A tryptophan sits on one of the target's helices, in a hydrophobic patch it shares with leucine, tyrosine and proline side chains, and arginines and a lysine line the edges. The target is a helicase HerA central domain-containing protein from Alphaproteobacteria, possibly just one domain of it, and the binder was a 64-residue minibinder with three helices.

Target sequence: MIKDAELLAIYGRRGSGKSTLTKQLLRGRPKVVVFDPRREYGGSGKMVTCRTPREVYAAALARWRQGFQIAYEPEPGNEARDLHNLVCPDNWHQMPCLWKLQEPYDRGRDTRKLTLVVEEMDLSLPVHALPADMRGMYRVCNQGRHFGIECIGVTQRPNQIAKVYRGNCAVEYIFPLADRTDQVAILQKIGNEHAEALRTLKPHHYLRYENGTVTTAKTVKPTK

Starting binder sequence: MLSNKESELIVKAIRKRAAKFPTDEDFLEFVDKSIEILLESQDSDLTDEEILELLLEVADKINS

This is the structural model for those sequences.
Amino acid sequence: MIKDAELLAIYGRRGSGKSTLTKQLLRGRPKVVVFDPRREYGGSGKMVTCRTPREVYAAALARWRQGFQIAYEPEPGNEARDLHNLVCPDNWHQMPCLWKLQEPYDRGRDTRKLTLVVEEMDLSLPVHALPADMRGMYRVCNQGRHFGIECIGVTQRPNQIAKVYRGNCAVEYIFPLADRTDQVAILQKIGNEHAEALRTLKPHHYLRYENGTVTTAKTVKPTK
Amino acid sequence: MLSNKESELIVKAIRKRAAKFPTDEDFLEFVDKSIEILLESQDSDLTDEEILELLLEVADKINS
């Protein structure tokens, strides 16, 4: 359960059930922006689609009272820069970005948290250090809760995302993983006593890691 | 929740205007004024359509 503005992670191979859990976590959220490099959330009958931070901001303002779900589609190959500019560029006070959008939250004038989903997080927030002018997401990792910005990071490759994100996650959801190096990295964090549980996970089953505790659960197939 | 086609047309008009501001300063003026309207309207009897019309007026004044 996410009561505070927290960071979450969902790890799993294609077809593992991670998208089912992602959708369940988004239900009822008043402010949702999805960083969507695979362009799977937008389109007719789906989320409002935007390709610039100005467009995101305008769509959010126009749906402010009702709540919004926006799919932001970054430029292929430019994901790290695009995420930085979307969330918290260096001069964020003077830019259309999520940090500025949540300024009313920081001032106590709006109580609604913004949920950022970062799909394919290894593309935009990689394990290697980013240049100083592309580190806006690091601020979200360290200080986003003060602006009511929570995040759900989704990746098939947990060993390939920034340690500052993984190290600040309140909960990690671990579905079946395809790559051995990712399995080893997960076991190094949650404990090698869970190796058999991780290796025998079935699709739509996951390990939930929180505060040193591992539990097993499964997703429930939505009826509607 | 937007309840009709007229509200959706106003939303589309707002987004179109916001995409065409010639400078970042113009866009930020639109943002700042829009946020104040949205926050002040929390306690008002204005409908969602009336509030959207105010946002559109802000955008139009900036582009004039």

All structures and binding outcomes described here came from a model, and none was measured.

At the start, the binder's second helix supplied most of the interface. Its F27, L28, V31, I35, L38 and L39 formed a hydrophobic stripe over a target surface that included Y57, L61, W64, P96 and P104. Around this stripe, binder E8, D24, D32, E36 and D48 made salt bridges with target R63, R54, K100, R109 and R65, respectively. A script made each candidate by mutating the parent, meaning the best design up to that point.

The first candidate, A18Y/F21I, was predicted to bind worse than the starting design, which remained the parent. In helix 1, Y18 lay against target R54, E55 and A58 and hydrogen-bonded to the E55 backbone, where alanine had hardly reached the surface. Loop residue 21 kept its backbone hydrogen bond to target R54. Elsewhere, binder L2 left target Q66 and binder R15 left target A59, so the local gains may have disturbed the wider fit.

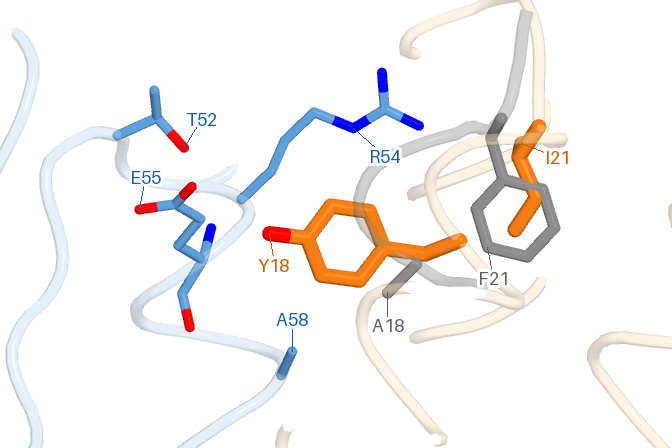
A18Y/F21I, with old side chains in gray, new ones in orange, and target R54, E55 and A58 in blue. Here and below, any dashes link polar atoms that lie close in one sampled model; the text counts only contacts that most of the models share.

With D24E/L39F/D48Q, the design was far less likely to bind, by the model. In the parent, D24 and D48 had paired with target R54 and R65, and L39 had rested on target P104 and R109. The candidate could not be placed reliably, so the longer acid, the bulkier ring and the lost charge all remained possible causes.

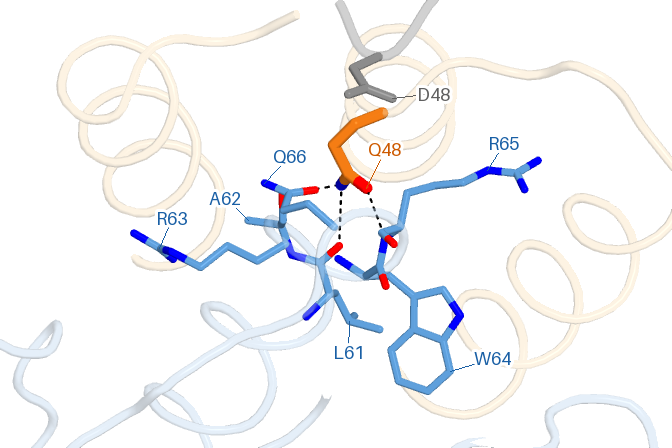
D48Q beside target W64, R65 and Q66.

The modelled interaction got stronger with R15S/V31I. Binder R15 had lain on target A58 and A59, but close to the like charge of target R63; serine only brushed these residues. In helix 2, I31 kept valine's contact with target Y57 and also reached L61 and K100, while binder I35 lost its contact with L61. Less repulsion, fuller packing or both could explain the gain, and this candidate became the parent.

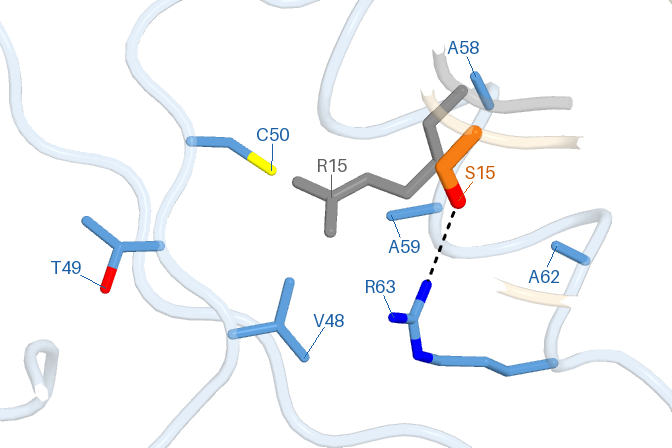
R15S facing target A58, A59, A62 and R63.

S15R/L38G/L46A was predicted to bind far worse, and no dependable pose emerged. Binder L38 had covered target L61 and W64, while loop residue L46 had only grazed target R65. Glycine removes a side chain and tends to destabilize a helix, making it a plausible cause, though the returning arginine and the shortened loop residue could have contributed.

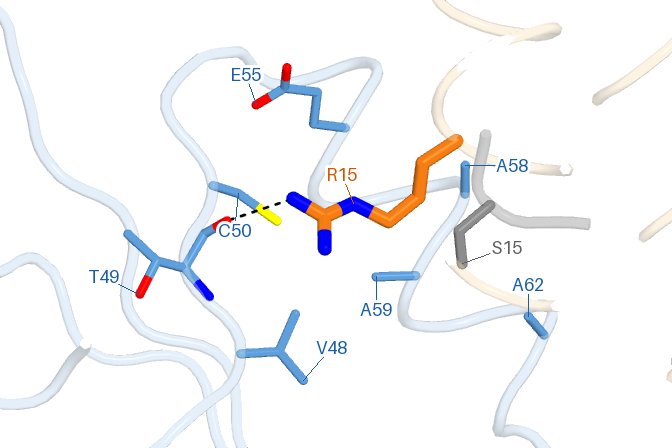
S15R near target E55, A58, A59 and A62.

For S7V/I14Y/S15R, all in helix 1, the modelled interaction got much weaker. V7 gained a contact with target R63, and Y14 lay on target A58 where isoleucine had met A62. R15 made a salt bridge with target E55 and a hydrogen bond to the backbone of target T49. However, the binder shifted, pulling I35 off target W64 and P104 and L39 off P104. The new contacts apparently did not make up for that hydrophobic packing.

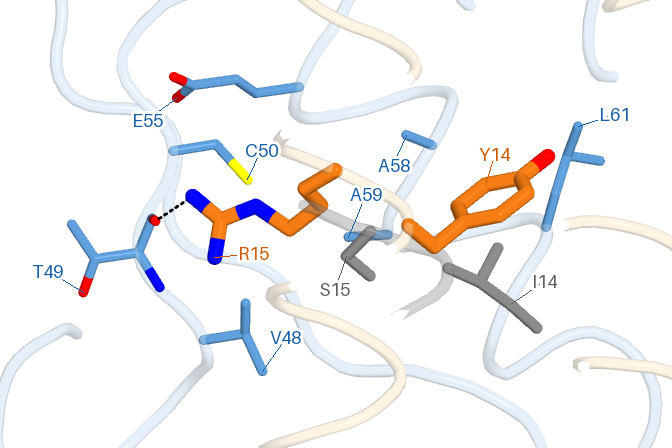
S15R and I14Y with target T49, E55 and A58.

By the model, F21Q/E36Y/Q42N was much less likely to bind. The parent's F21 had hydrogen-bonded through its backbone to target R54, while E36 had paired with target R109 and Q42 had bonded to that arginine's backbone. Removing the acid and shortening the amide may have loosened the hold on R109, but there was no trustworthy pose to check this against.

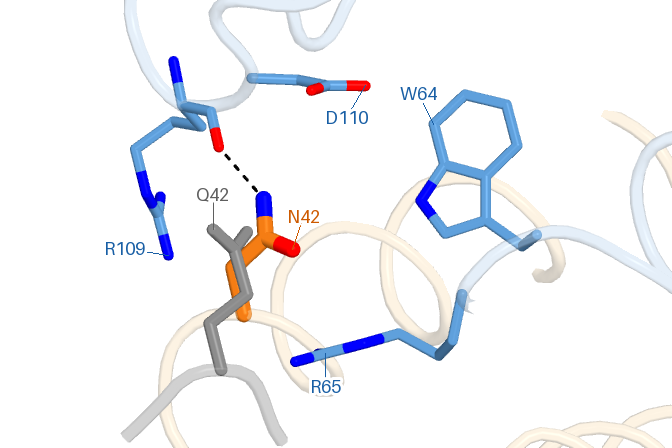
Q42N alongside target W64, R65, R109 and D110.

S7V alone was predicted to bind far better and became the new parent. Serine had made no steady contact, and valine only skimmed target R63. Along helix 2, binder D24 and I31 gained contact with target P96 and binder L28 with target K100, while I31 lost target Y57 and K100 and I35 lost target W64. These exchanges did not readily explain so large a gain.

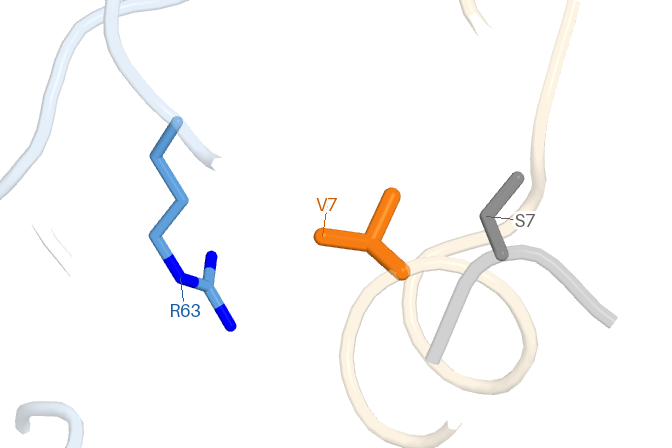
S7V near target R63, with the old binder laid onto the new pose.

L28E/D32E/L46A made the modelled interaction much weaker. Binder L28 had touched target Q94 and K100, but glutamate kept only Q94. E32 retained the salt bridge to target K100 and still lay near the like charge of target E103, while A46 gained a backbone hydrogen bond to target R65. The binder moved, losing the contacts of E8, V11 and F21 with target R63, A62 and R54. A charge in the hydrophobic stripe may have prompted the move.

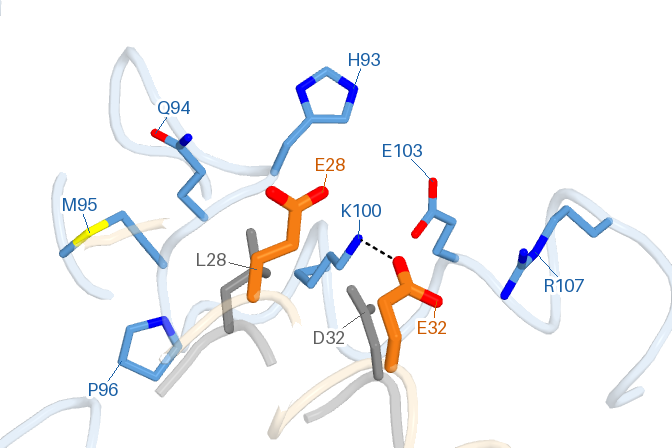
L28E and D32E opposite target Q94, K100 and E103.

The single mutation I14Y left the design far less likely to bind, by the model. Isoleucine had made only glancing contact with target A58 and A62, yet with tyrosine the binder had no convincing placement. The ring may have been too bulky for this part of helix 1, which could also help account for the earlier S7V/I14Y/S15R result.

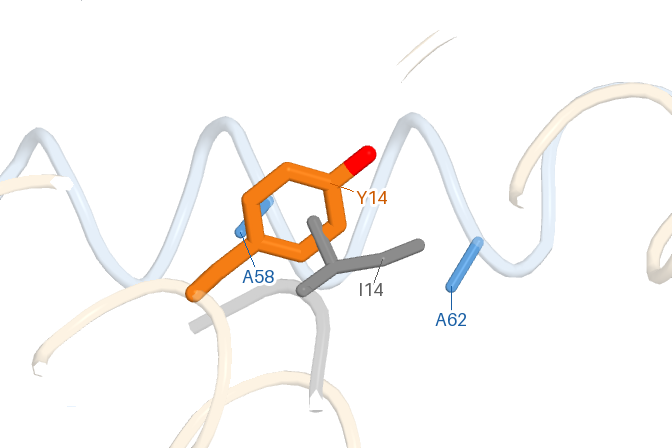
I14Y next to target A58 and A62.

S15F/I35M/E40Q was predicted to bind better, and all three mutations were carried forward. Where serine had just reached target A58, F15 spread over A58, L61 and A62, a nonpolar surface whose small alanines leave room for a ring. The flexible M35 kept target L61 and P104 and exchanged L101 for W64. Q40 gave up a salt bridge with target R109, and binder E8 lost its bridge to target R63, while binder A19 gained a backbone hydrogen bond to target R54. Better hydrophobic coverage plausibly outweighed the lost charge pairs, though no mutation was tested alone.

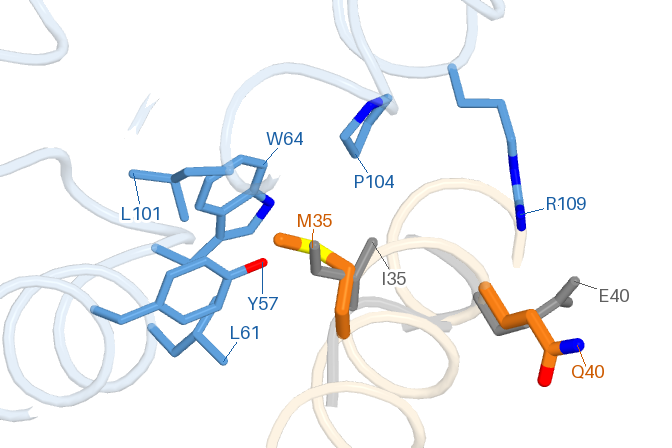
I35M and E40Q with target L61, W64, P104 and R109.

The modelled interaction became far weaker with F15R/I31V/M35I, which restored three starting residues. Each covered less of the target: R15 lost L61 and A62, V31 lost L61, and I35 lost P104. The pose changed, and binder A19 no longer bonded to target R54. Together, these losses suggested that close packing around target L61 helped seat the binder.

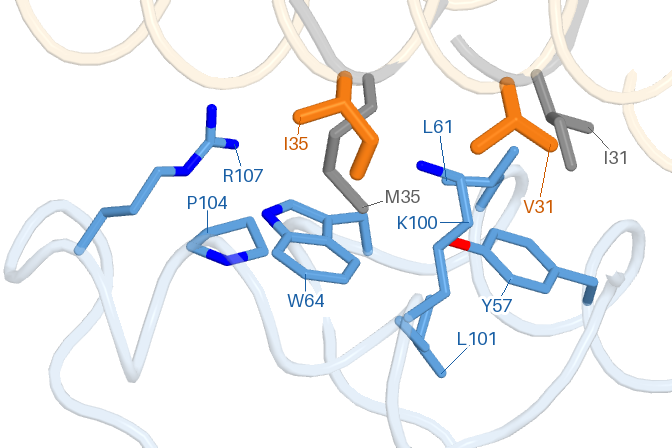
M35I and I31V among target Y57, L61, W64 and P104.

The candidate F21D/L28T/D32P was predicted to bind much worse, and its position on the target was uncertain. In the parent, L28 had lain against target Q94 and K100, and D32 had paired with K100. Proline removes that charge and tends to break a helix, threonine offers less nonpolar surface, and aspartate put a charge in place of the loop's aromatic ring. Any of these could have mattered.

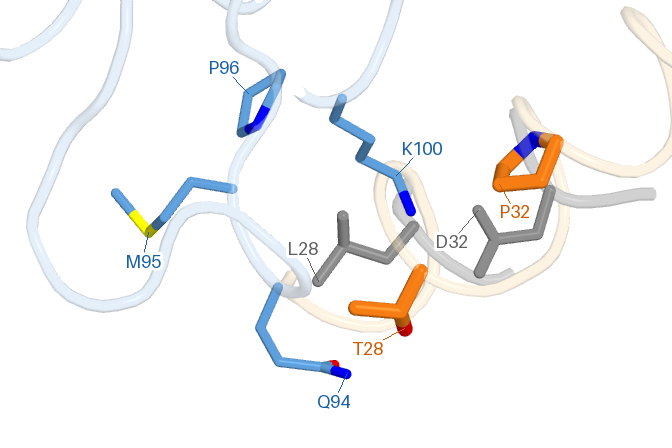
L28T and D32P near target Q94 and K100, with the candidate laid onto the parent's pose.

L39Y/Q40E also made binding far less likely, by the model, and gave no reliable pose. Binder L39 had nestled against target W64, P104 and R109, while Q40 had only brushed R109. Because earlier parents had carried glutamate at position 40, suspicion fell mainly on the tyrosine, which may have been too large for leucine's place.

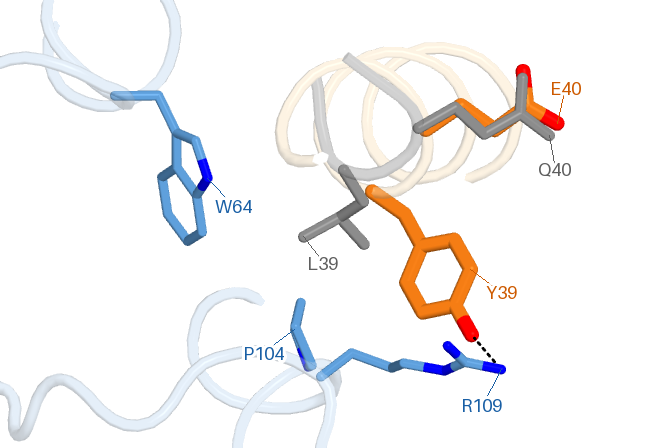
L39Y/Q40E beside target W64, P104 and R109.

With L38V, the modelled interaction weakened sharply. Valine still touched target L61 and W64, as leucine had, but the binder shifted. Its V11 and K12 left target A62 and R63, and its N-terminal residues formed new hydrogen bonds. Valine is shorter and less suited to a helix, so keeping the same partners may have required a poorer overall fit, in line with the earlier candidate containing L38G.

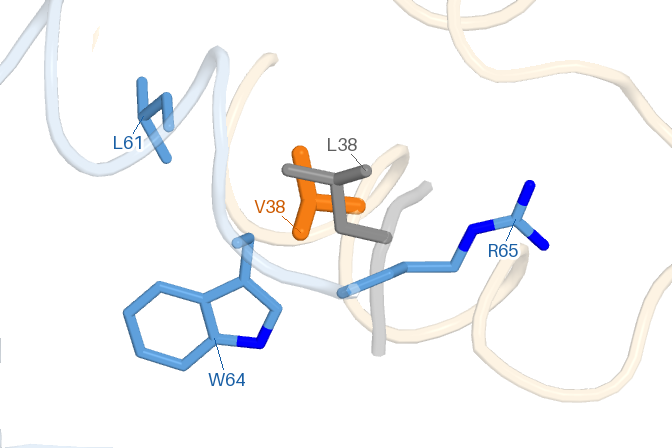
L38V facing target L61, W64 and R65.

T23D/L28I was predicted to bind about as well as the parent, which was kept. In the loop, D23 lost threonine's backbone hydrogen bond to target R54 and stayed only in light contact. I28 retained target Q94 and traded K100 for M95, while binder I31 picked up K100. Position 28 thus seemed to accept another hydrophobic side chain of similar size.

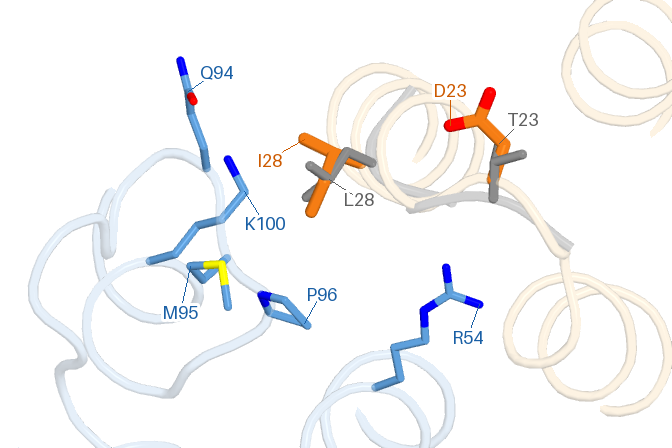
L28I and T23D with target R54, Q94, M95 and K100.

By the model, I31Y was much less likely to bind. Isoleucine had contacted target Y57 and L61; tyrosine kept Y57 but met K100 in place of L61, and binder F27 lost its contact with target A58. The long ring with its polar tip probably fitted poorly where a compact aliphatic side chain had sat.

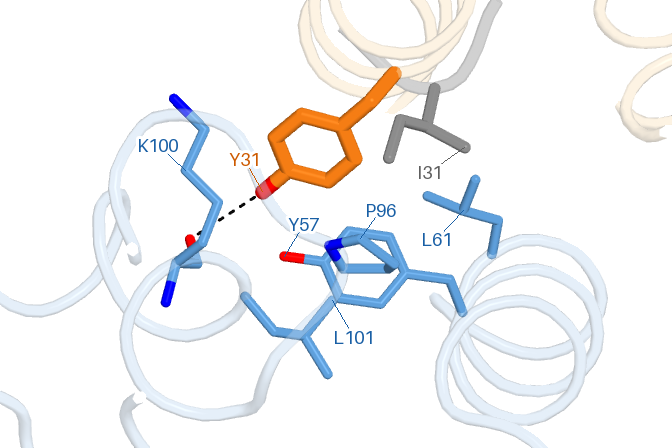
I31Y amid target Y57, L61 and K100.

F15S/L28Q/M35I was predicted to bind far worse. S15 gave up the ring's coverage of target A58, L61 and A62 and merely grazed E55. Of their former target partners, Q28 kept only Q94 and I35 only P104, and the binder slid into a different pose. Thinning the hydrophobic face in several places at once was the likely cause, although the individual effects could not be separated.

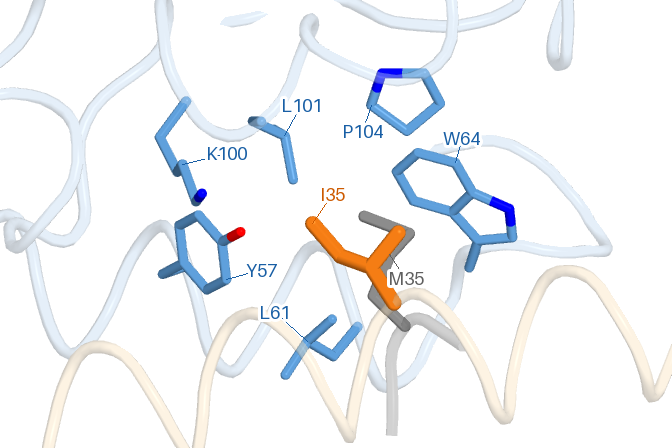
M35I near target L61, W64 and P104.

The best design overall was the parent established by S15F/I35M/E40Q. It differed from the starting binder by S7V/R15F/V31I/I35M/E40Q and was predicted to bind far better, with a confidently modelled interface.

Final binder sequence: MLSNKEVELIVKAIFKRAAKFPTDEDFLEFIDKSMEILLQSQDSDLTDEEILELLLEVADKINS

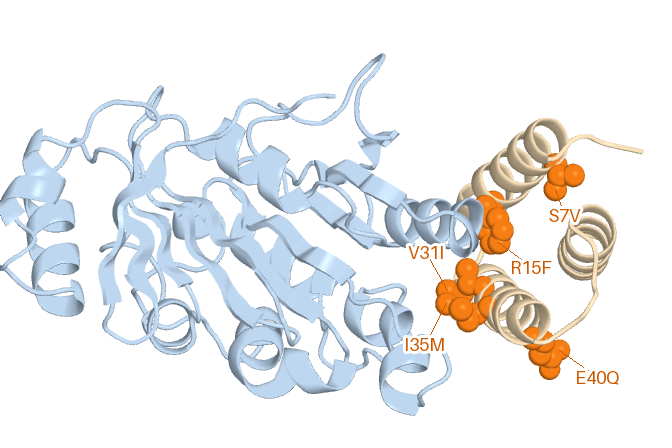
The whole final complex, with the target in pale blue, the binder in pale orange and the side chains that differ from the start as orange spheres.

The predictions favored a binder that covered target L61, W64 and their neighbors with closely fitted hydrophobic side chains. Helix 2 carried most of this interface, with phenylalanine at 27, leucine or isoleucine at 28, isoleucine at 31, methionine at 35 and leucines at 38 and 39. Helix 1 added V11 and F15 over the target's alanine-rich surface. The gains at positions 15, 31 and 35 came in combinations, whereas valine at 7 helped on its own despite little direct contact.

Around this core, the favored design kept acids at binder positions 24, 32, 36 and 48, opposite target R54, K100, R109 and R65. The binder's backbone at 19, 21 and 23 also hydrogen-bonded to target R54, and its Q42 to target W64 and R109. The predictions most clearly disfavored tyrosine at binder positions 14 and 31 and a shorter side chain at 38. On the less direct evidence of combined mutations, they also argued against arginine at 15, polar residues at 28, proline at 32 and aromatic rings at 39. New polar contacts at the edges brought no predicted benefit when the binder shifted out of its pose to make them.